# Designing a minibinder for a RusA family endodeoxyribonuclease

The target was a RusA family crossover junction endodeoxyribonuclease from Sphingobacteriaceae: MGSKIVTLKKVPNLDWAVALWGGKPVPTKQEKYKPLVGYQGIMQDGETEKIFDDLYIRNPDKDIVQEFEKKLGNFLRENITDEMPYKMPVEVILAFTINKKRFFDVDVDNLCKTVLDAMKGIVFDDDSQVVRLLALKDTHPFDTNGISIGVNKLEDVSKGWFNKVHLFYMDEKET

The starting design was a 71-residue minibinder: MKVFVSDPDGDEDDSVVLNVLAEGLTKEQVAEIAAHLINKFTDDDFIITVTDDDGEERYYVSGDTIEKLEK

Predicted complex (target, then binder):
């Protein structure tokens, strides 16, 4: 048998990972209220004519977020390990796939909040345990939605996948 | 569905297992999503195996090309 050089993939070494692909997109929180749309007052002589642009209703997106968090939470509970919820620091990778129409209408940090809220009390106890977060927002050629979740336990916060990413370095020769 | 990723020349111990809740997606579409994600991190070829209660499908991935493998 001839020797062969095997090149390892540059995939993060994850302690645990799951994904939810297809279906409805990860929702984001919006303002608690939004302008009332399509409401009309009869103001003058029986003619319909004022759109009340200073009226507000409770934003139905709150209910959508709650339903998504329940669905994701149920899926997470089906996939926990005996060690979960984790009690130590963790690093988290969230890879979002967003349909092209919505891609520039959502912020990656708001998407993260929805997913981290759903993980709380299931994967780890509290968001304060997340010491490093990598979030990716991307599209897919066939325009689907999804979230891929990866988690690493950190017994030493200097270790883990992200510990080699630095904004600065110490320059010992430039004094 | 479960998605396994392996080295074409490696053994089963090199596989990565990802549990996927896939809604309205075929095994081929799941494999395409997985390949798109993995290709962000490697230039190497790999095999994707997608499994559910109905069976499994295997795909050889080389760059942008995905080919279903025959049993």
């Amino acid at each position: 048998m001839g020797s062969k050089i095997v090149t390892l993939k540059k995939v993060p070494n994850l302690d645990w990972a799951v994904a939810l692909w297809g279906g409805k997109p990860v929702p984001t929180k919006q303002e608690k209220y939004k302008p009332l749309v399509g409401y009309q007052g009869i103001m003058q002589d029986g003619e319909t004519e004022k759109i009340f642009d200073d009226l507000y209703i409770r934003n139905p997106d709150k209910d959508i977020v709650q339903e998504f968090e329940k669905k994701l939470g149920n899926f997470l509970r089906e996939n926990i390990t005996d060690e979960m919820p984790y009690k130590m620091p963790v690093e988290v990778i969230l890879a979002f796939t967003i349909n092209k129409k919505r891609f520039f209408d959502v912020d990656v940090d708001n998407l993260c909040k929805t997913v981290l809220d759903a993980m709380k009390g299931i994967v780890f106890d509290d968001d304060s345990q997340v010491v490093r977060l990598l979030a990716l927002k991307d599209t897919h050629p066939f325009d689907t939605n999804g979230i891929s979740i990866g988690v690493n336990k950190l017994e030493d916060v200097s270790k883990g996948w992200f510990n080699k990413v630095h904004l600065f370095y110490m320059d010992e020769k430039e004094t | 569905m479960k998605v396994f990723v392996s080295d074409p020349d490696g053994d089963e111990d090199d596989s990565v297992v990802l549990n996927v809740l896939a809604e309205g997606l075929t095994k081929e579409q799941v494999a395409e999503i997985a390949a798109h994600l993995i290709n962000k991190f490697t230039d190497d070829d790999f095999i994707i195996t997608v499994t559910d209660d109905d069976g499994e499908e295997r795909y050889y991935v080389s760059g942008d090309t995905i080919e279903k493998l025959e049993k």

At the site, the binder's second strand paired with the backbone of target A19 and W21. Its first helix lay across the side chain of target W21 and reached the stretch from target D138 to T144. The structures and effects on binding described here all came from computer predictions, so they are presumably sensible estimates, but none was measured.

1. With A22G/L25N, binding was predicted to be worse than for the starting design. Binder A22, on the second strand, had grazed target W21, while L25 in the following loop had rested against target W21 and G22. The mutant could not be placed reliably. A floppier strand and a more polar loop may both have contributed, and the swaps were dropped.

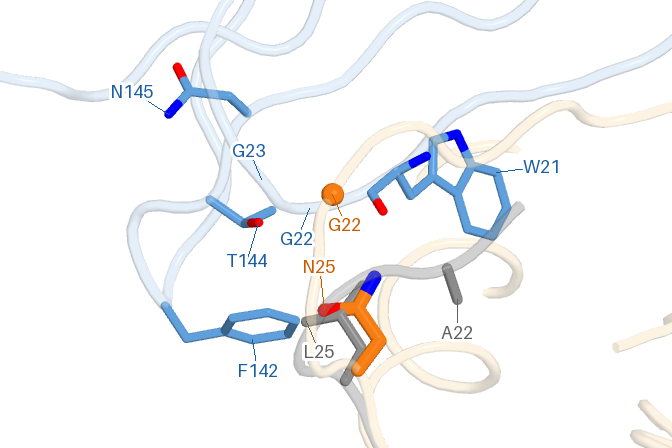
A22G/L25N is laid onto the earlier pose near target W21 and G22, with old side chains gray, new ones orange and target residues blue. Dashes in these pictures mark polar contacts in a single prediction; the text goes by what most predictions agree on, which may be fewer bonds.

2. L18M/L25M/I33K/H36N was judged about equal to the starting design in predicted binding and was not kept. On the binder's strand, M18 preserved leucine's contacts, while loop residue M25 lost target G22. In the helix, K33 gave up target F142 but hydrogen-bonded to target T97 and T144, and N36 lost target T139 and P141. Gains and losses may have cancelled as the pose shifted.

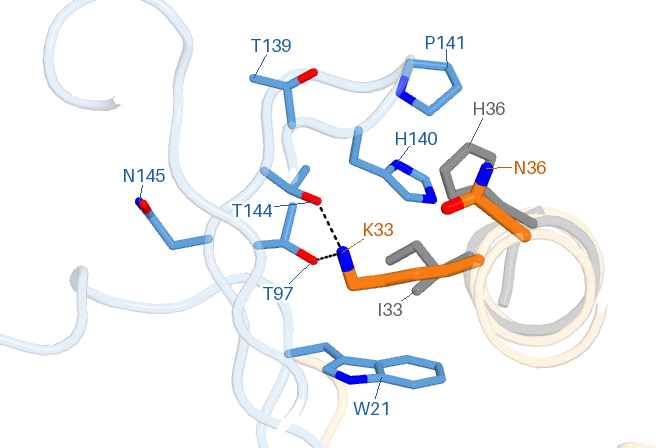
I33K/H36N is shown with target W21, T97, H140 and T144.

3. The V5T swap seemed to do little for modelled binding. On the binder's first strand, valine had made no lasting contact, and threonine only brushed target L8 and K9. The pose shifted, and binder E32 lost its backbone hydrogen bond to target H140. The starting design stayed.

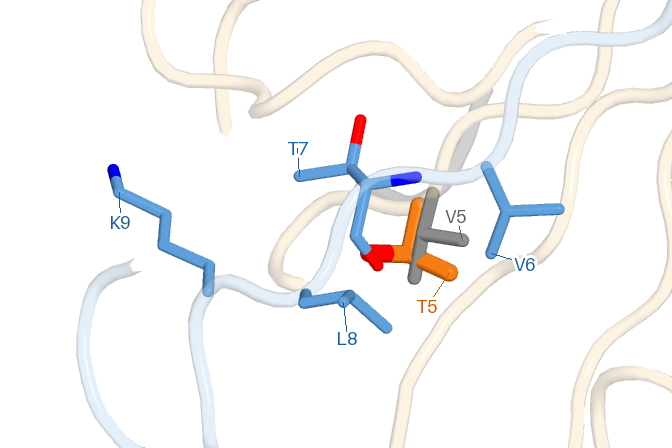
V5T is shown beside target V6, T7, L8 and K9.

4. For predicted binding, I33M/I38V was beneficial, and it became the best design so far. In the binder's helix, M33 kept isoleucine's contacts with target W21, H140, F142 and T144 and also reached T97. Binder V38 lightly met target V11, where I38 had had no stable partner. Flexible methionine may have fitted its surroundings better, but the pose moved and neither swap was tested alone.

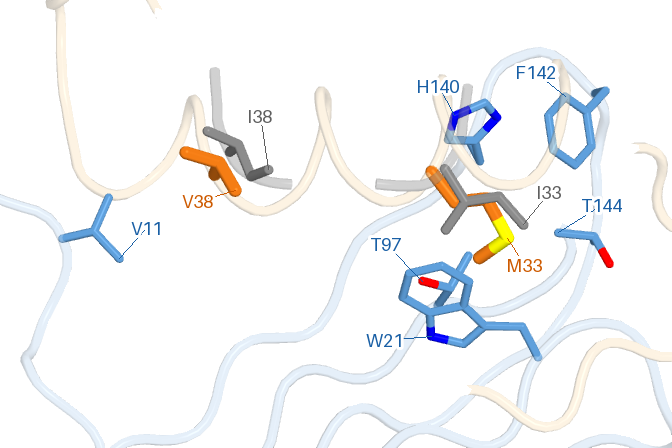
I33M/I38V is shown with target V11, W21, T97, H140, F142 and T144.

5. Under L21W/E23A/V30I, interaction was predicted to be disfavoured, and the mutant was discarded. On the binder's strand, L21 had leaned on target L20 and F75, and E23 had formed a salt bridge with target K71. Binder V30, in the helix, had touched target W21. No trustworthy pose emerged, so crowding by larger side chains and loss of the charge pair were only possible explanations.

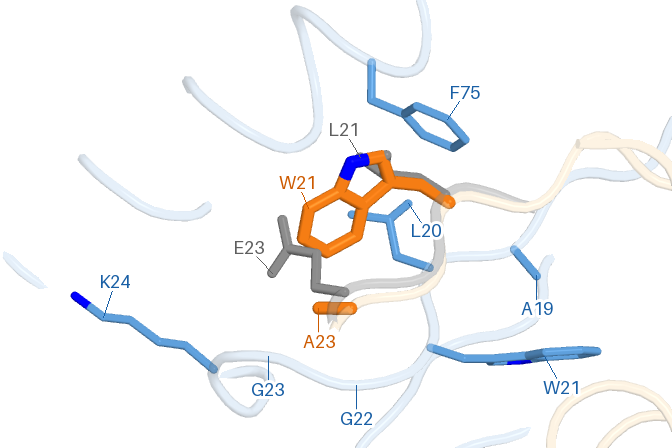
L21W/E23A is shown with target L20, W21, G23 and F75.

6. L21K was judged better in predicted binding than the best design so far and was carried forward. Like leucine, lysine made backbone hydrogen bonds to target A19 and W21 and lay against target L20 and F75, presumably using its hydrocarbon stem. The gain may have come from the accompanying shift in pose: binder D7 met target K10, and binder N19 exchanged a hydrogen bond to target N79 for backbone pairing with target A17.

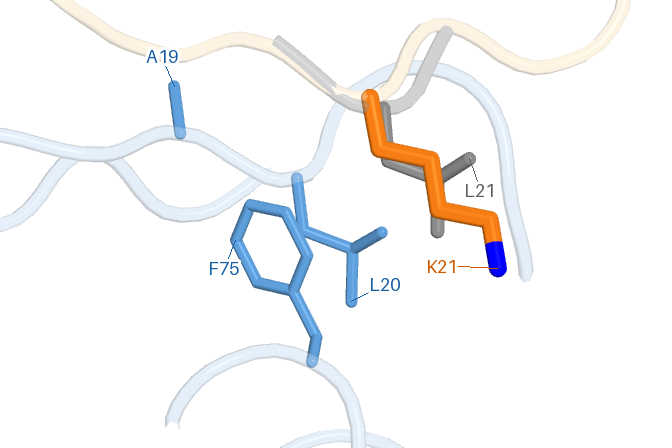
L21K is shown with target A19, L20 and F75.

7. The L18A/F41L swaps seemed to hurt modelled binding badly and were dropped. Binder L18 had spanned target A17, V18, A19 and W21, whereas alanine reached only A17. At the end of the binder's helix, F41 had rested on target L134 and L136, while leucine met target W161 instead. Both swaps shrank hydrophobic side chains, and either could have caused the loss.

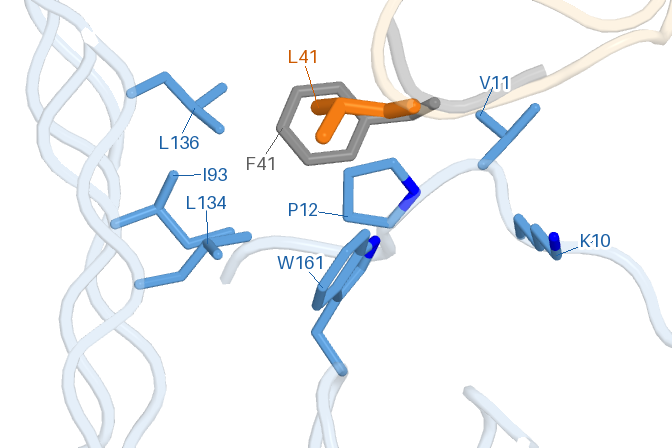
F41L is shown with target V11, L134, L136 and W161.

8. F4H/D14I/E32Q was predicted to benefit binding, and all three swaps were kept. Binder position 4 stayed off the interface, and Q32 preserved glutamate's contacts with target H140 and F142. In a binder loop, I14 gave target V11 a hydrophobic partner where aspartate had made no lasting contact. Binder F41 gained a backbone hydrogen bond to target K10, binder T42 met target V11, and binder D43 formed a salt bridge with target K9. These additions may have outweighed contacts lost by binder D7 and L18, though no single swap could be credited.

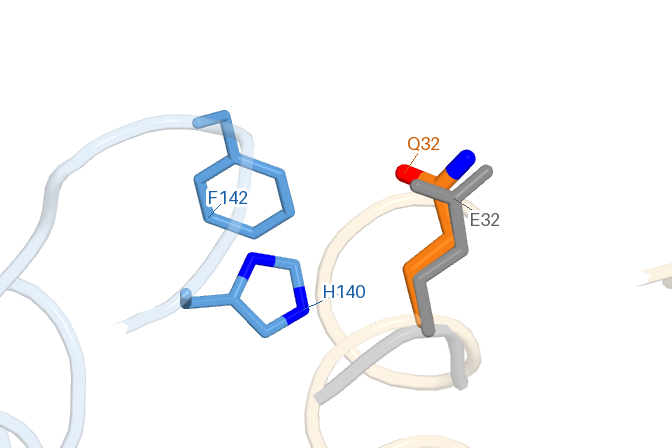
E32Q is shown with target H140 and F142.

9. With L37V, binding was expected to weaken, so leucine stayed. This binder helix residue had only skimmed target A95, L136 and S148, and valine no longer reached L136. Binder L25 also lost target G22, and binder H36 lost a hydrogen bond to target D138. Valine, shorter and less suited to helices, may have changed how the helix sat.

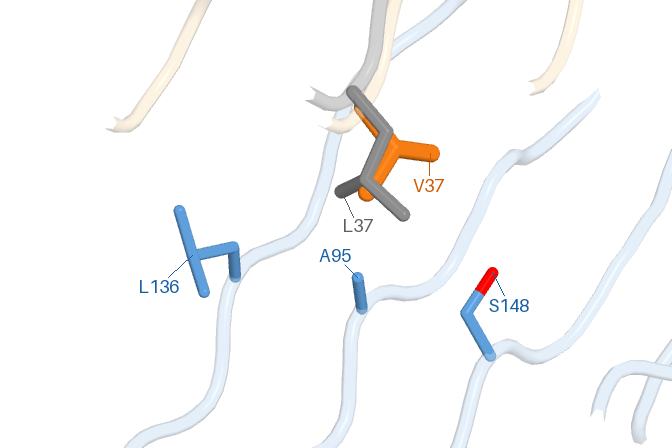
L37V is shown with target A95, L136 and S148.

10. F41M was judged far worse in predicted binding than the best design so far and was rejected. Binder F41 had by now nestled among target V11, P12, L134, L136 and W161, with its backbone bonded to target K10. Methionine made only glancing contacts and lost that bond, suggesting that this hydrophobic pocket preferred a broad, rigid ring.

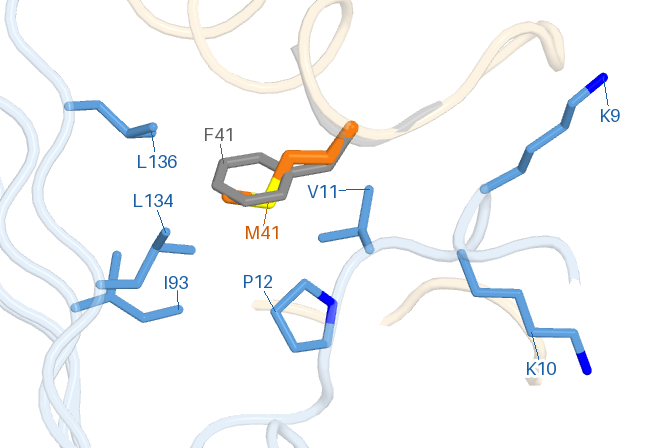
F41M is shown with target K10, V11, P12, L134 and L136.

11. The K40E swap seemed to leave computed binding about the same and was not adopted. In the binder's helix, K40 had formed a salt bridge with target D138, and glutamate put a like charge there instead. The contacts did not explain why this cost so little.

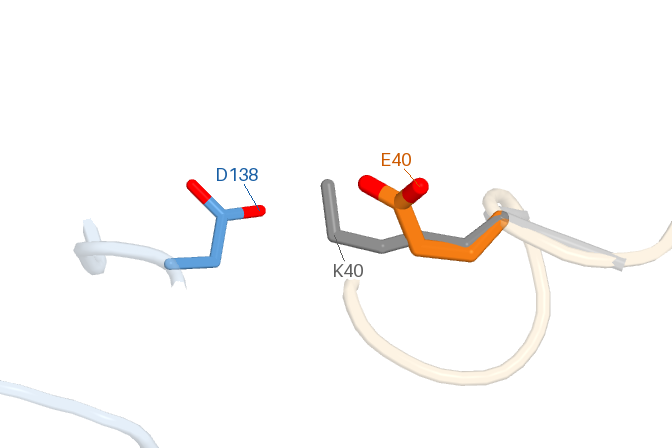
K40E is shown beside target D138.

12. For predicted binding, L18I/K21N/E23D/L37K was strongly detrimental, and it was set aside. Along the binder's strand, I18 added target V18, N21 kept lysine's contacts, and D23 added a backbone bond to target G23 and a salt bridge to target K71. In the helix, K37 traded leucine's light contacts for packing against target W21 and a hydrogen bond to target T97. However, binder I14 lost target V11, and binder N19 and H36 lost hydrogen bonds to target A17 and D138, respectively. Burying a charge at binder position 37 may have been costly, but that swap was not isolated.

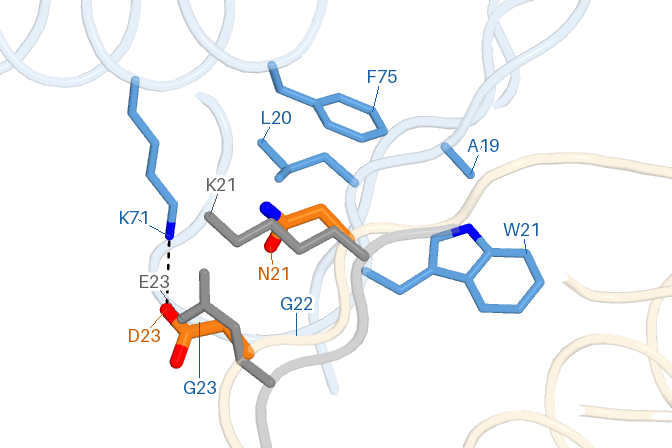
K21N/E23D is shown with target L20, W21, G23, K71 and F75.

13. Under F41Y, interaction was predicted to be heavily disfavoured, so phenylalanine stayed. Tyrosine merely grazed target K10 and L136, losing the snug packing and backbone bond of binder F41, and binder T42 lost target V11. An aromatic ring was apparently not enough, perhaps because the pocket could not accommodate the added polar hydroxyl.

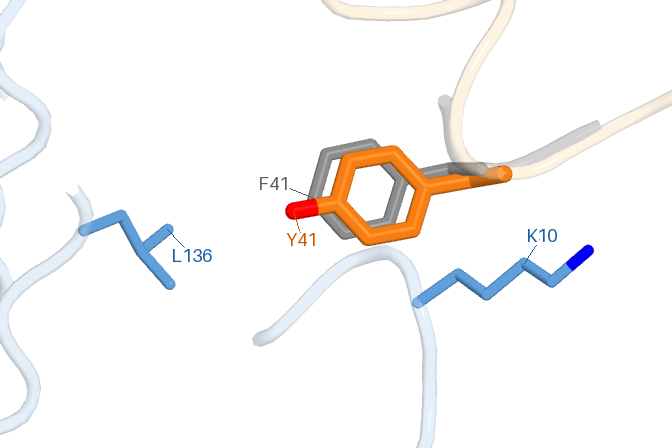
F41Y is shown near target K10 and L136, with the old binder laid onto the new pose.

14. E12P/L18M/K71N was judged roughly equivalent to the best design so far in modelled binding and was not kept. Binder loop positions 12 and 71 had no lasting target contact before or after. Binder M18 reached target A17, V18, A19 and W21, where leucine had by then held only A17, but binder I14 lost target V11, possibly offsetting the gain.

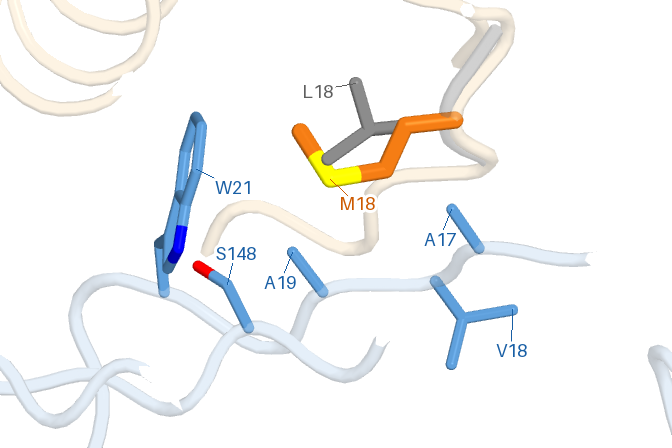
L18M is shown with target A17, V18, A19 and W21.

15. The S15D/V16L/L18M/K71N swaps seemed to help predicted binding and were carried forward. On the binder's strand, D15 brushed target N13 as serine had, L16 settled against target L14 where valine had only grazed it, and M18 again spread from target A17 to W21. Binder N71 stayed off the interface. Since L18M and K71N had also been in the previous, neutral mutant, the firmer packing of binder L16 was a plausible but unproven contributor.

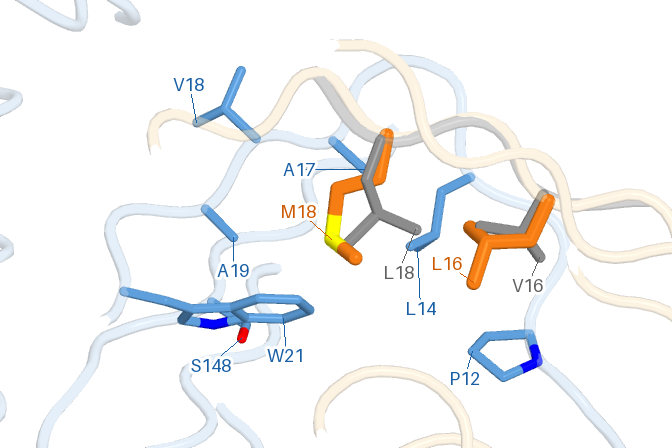
V16L/L18M is shown with target L14, A17, V18, A19 and W21.

16. For modelled binding, E12P/V17D was neutral, and it was left behind. Binder loop position 12 still had no stable partner, and strand position 17 only skimmed target A17 as either valine or aspartate. Target V11 gained contact with binder L16 and lost it with binder F41, perhaps an even trade.

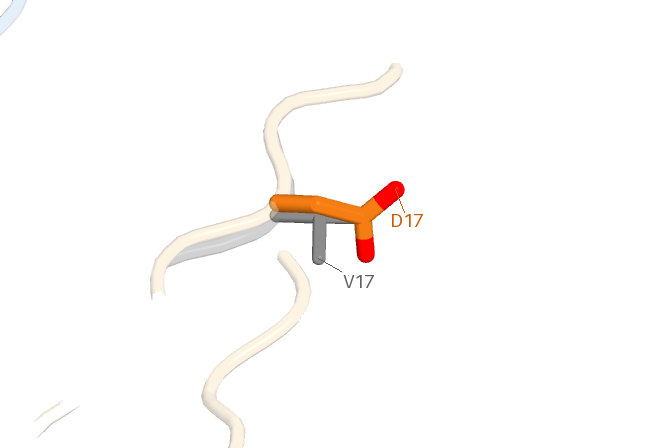
V17D is shown with no target residue close enough to draw.

17. With L16F/A34I, binding was predicted to suffer, and the mutant was dropped. On the binder's strand, F16 kept target L14 and added V11, while helix residue I34 touched target W21 as alanine had. Binder M18 lost target W21, binder L25 lost target G22, and binder E23 moved from target G23 to G22. Extra bulk at either position may have disturbed the neighbouring packing.

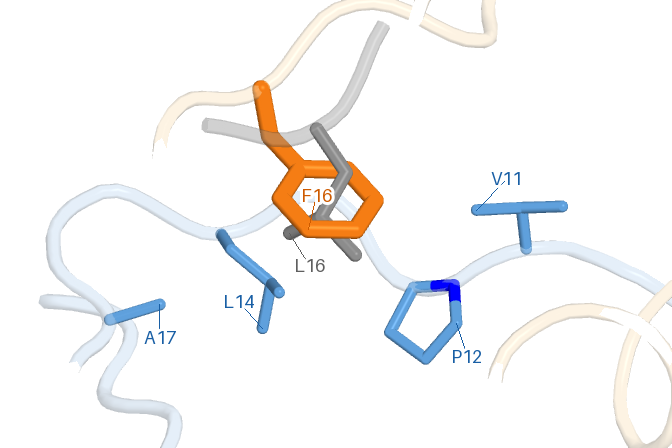
L16F is shown with target V11, P12, L14 and A17.

18. V17D/E28L was judged level with the best design so far in predicted binding and was not adopted. Binder D17 brushed target A17 as valine had, and binder helix position 28 made no lasting contact with either side chain. Both probably lay too far toward the margins to matter much.

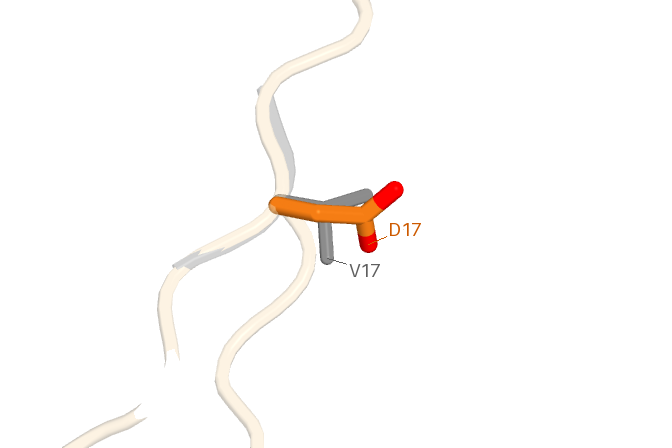
V17D is shown on the binder, with no target residue within drawing range.

The overall best was mutant 15, whose predicted binding was far better than the starting design's and whose interface was modelled with confidence. It carried F4H/D14I/S15D/V16L/L18M/L21K/E32Q/I33M/I38V/K71N.

Its sequence was: MKVHVSDPDGDEDIDLVMNVKAEGLTKEQVAQMAAHLVNKFTDDDFIITVTDDDGEERYYVSGDTIEKLEN

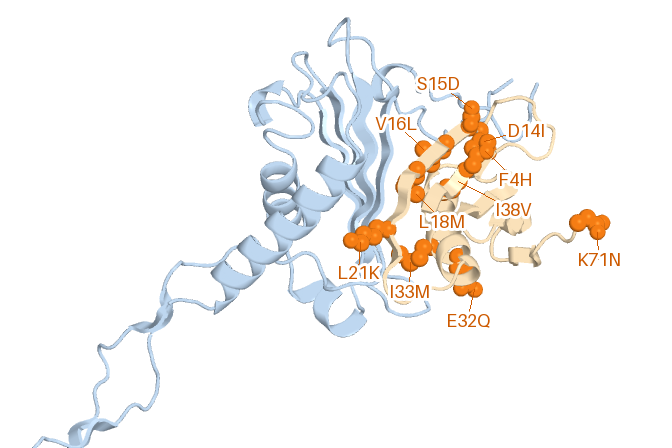
The whole final complex is shown with the target pale blue, the binder pale orange and side chains that differ from the start as orange spheres.

The predictions favoured a binder that paired its strand with the target's and surrounded target W21 with hydrophobic side chains. Binder N19, K21 and E23 supplied the backbone pairing, with lysine preferred to leucine at position 21. Binder M18, V20, L25, V30, M33 and A34 enclosed the tryptophan, while binder Q32 and H36 held the target loop around H140. Aliphatic residues at binder positions 14 and 16 appeared to suit target V11 and L14, although they, like both methionines, arrived alongside other swaps.

The clearest preference was for phenylalanine at binder position 41, in the pocket lined by target V11, P12, L134, L136 and W161. The predictions argued strongly against methionine or tyrosine there, and also against shortening binder L37 to valine. More tentatively, combined swaps warned against added bulk at binder positions 16, 21, 30 and 34, alanine at 18, a charge at 37, and glycine at 22 paired with a polar residue at 25. The salt bridge from binder K40 appeared dispensable, so the predictions gave more reason to protect close hydrophobic fit than that charge pair.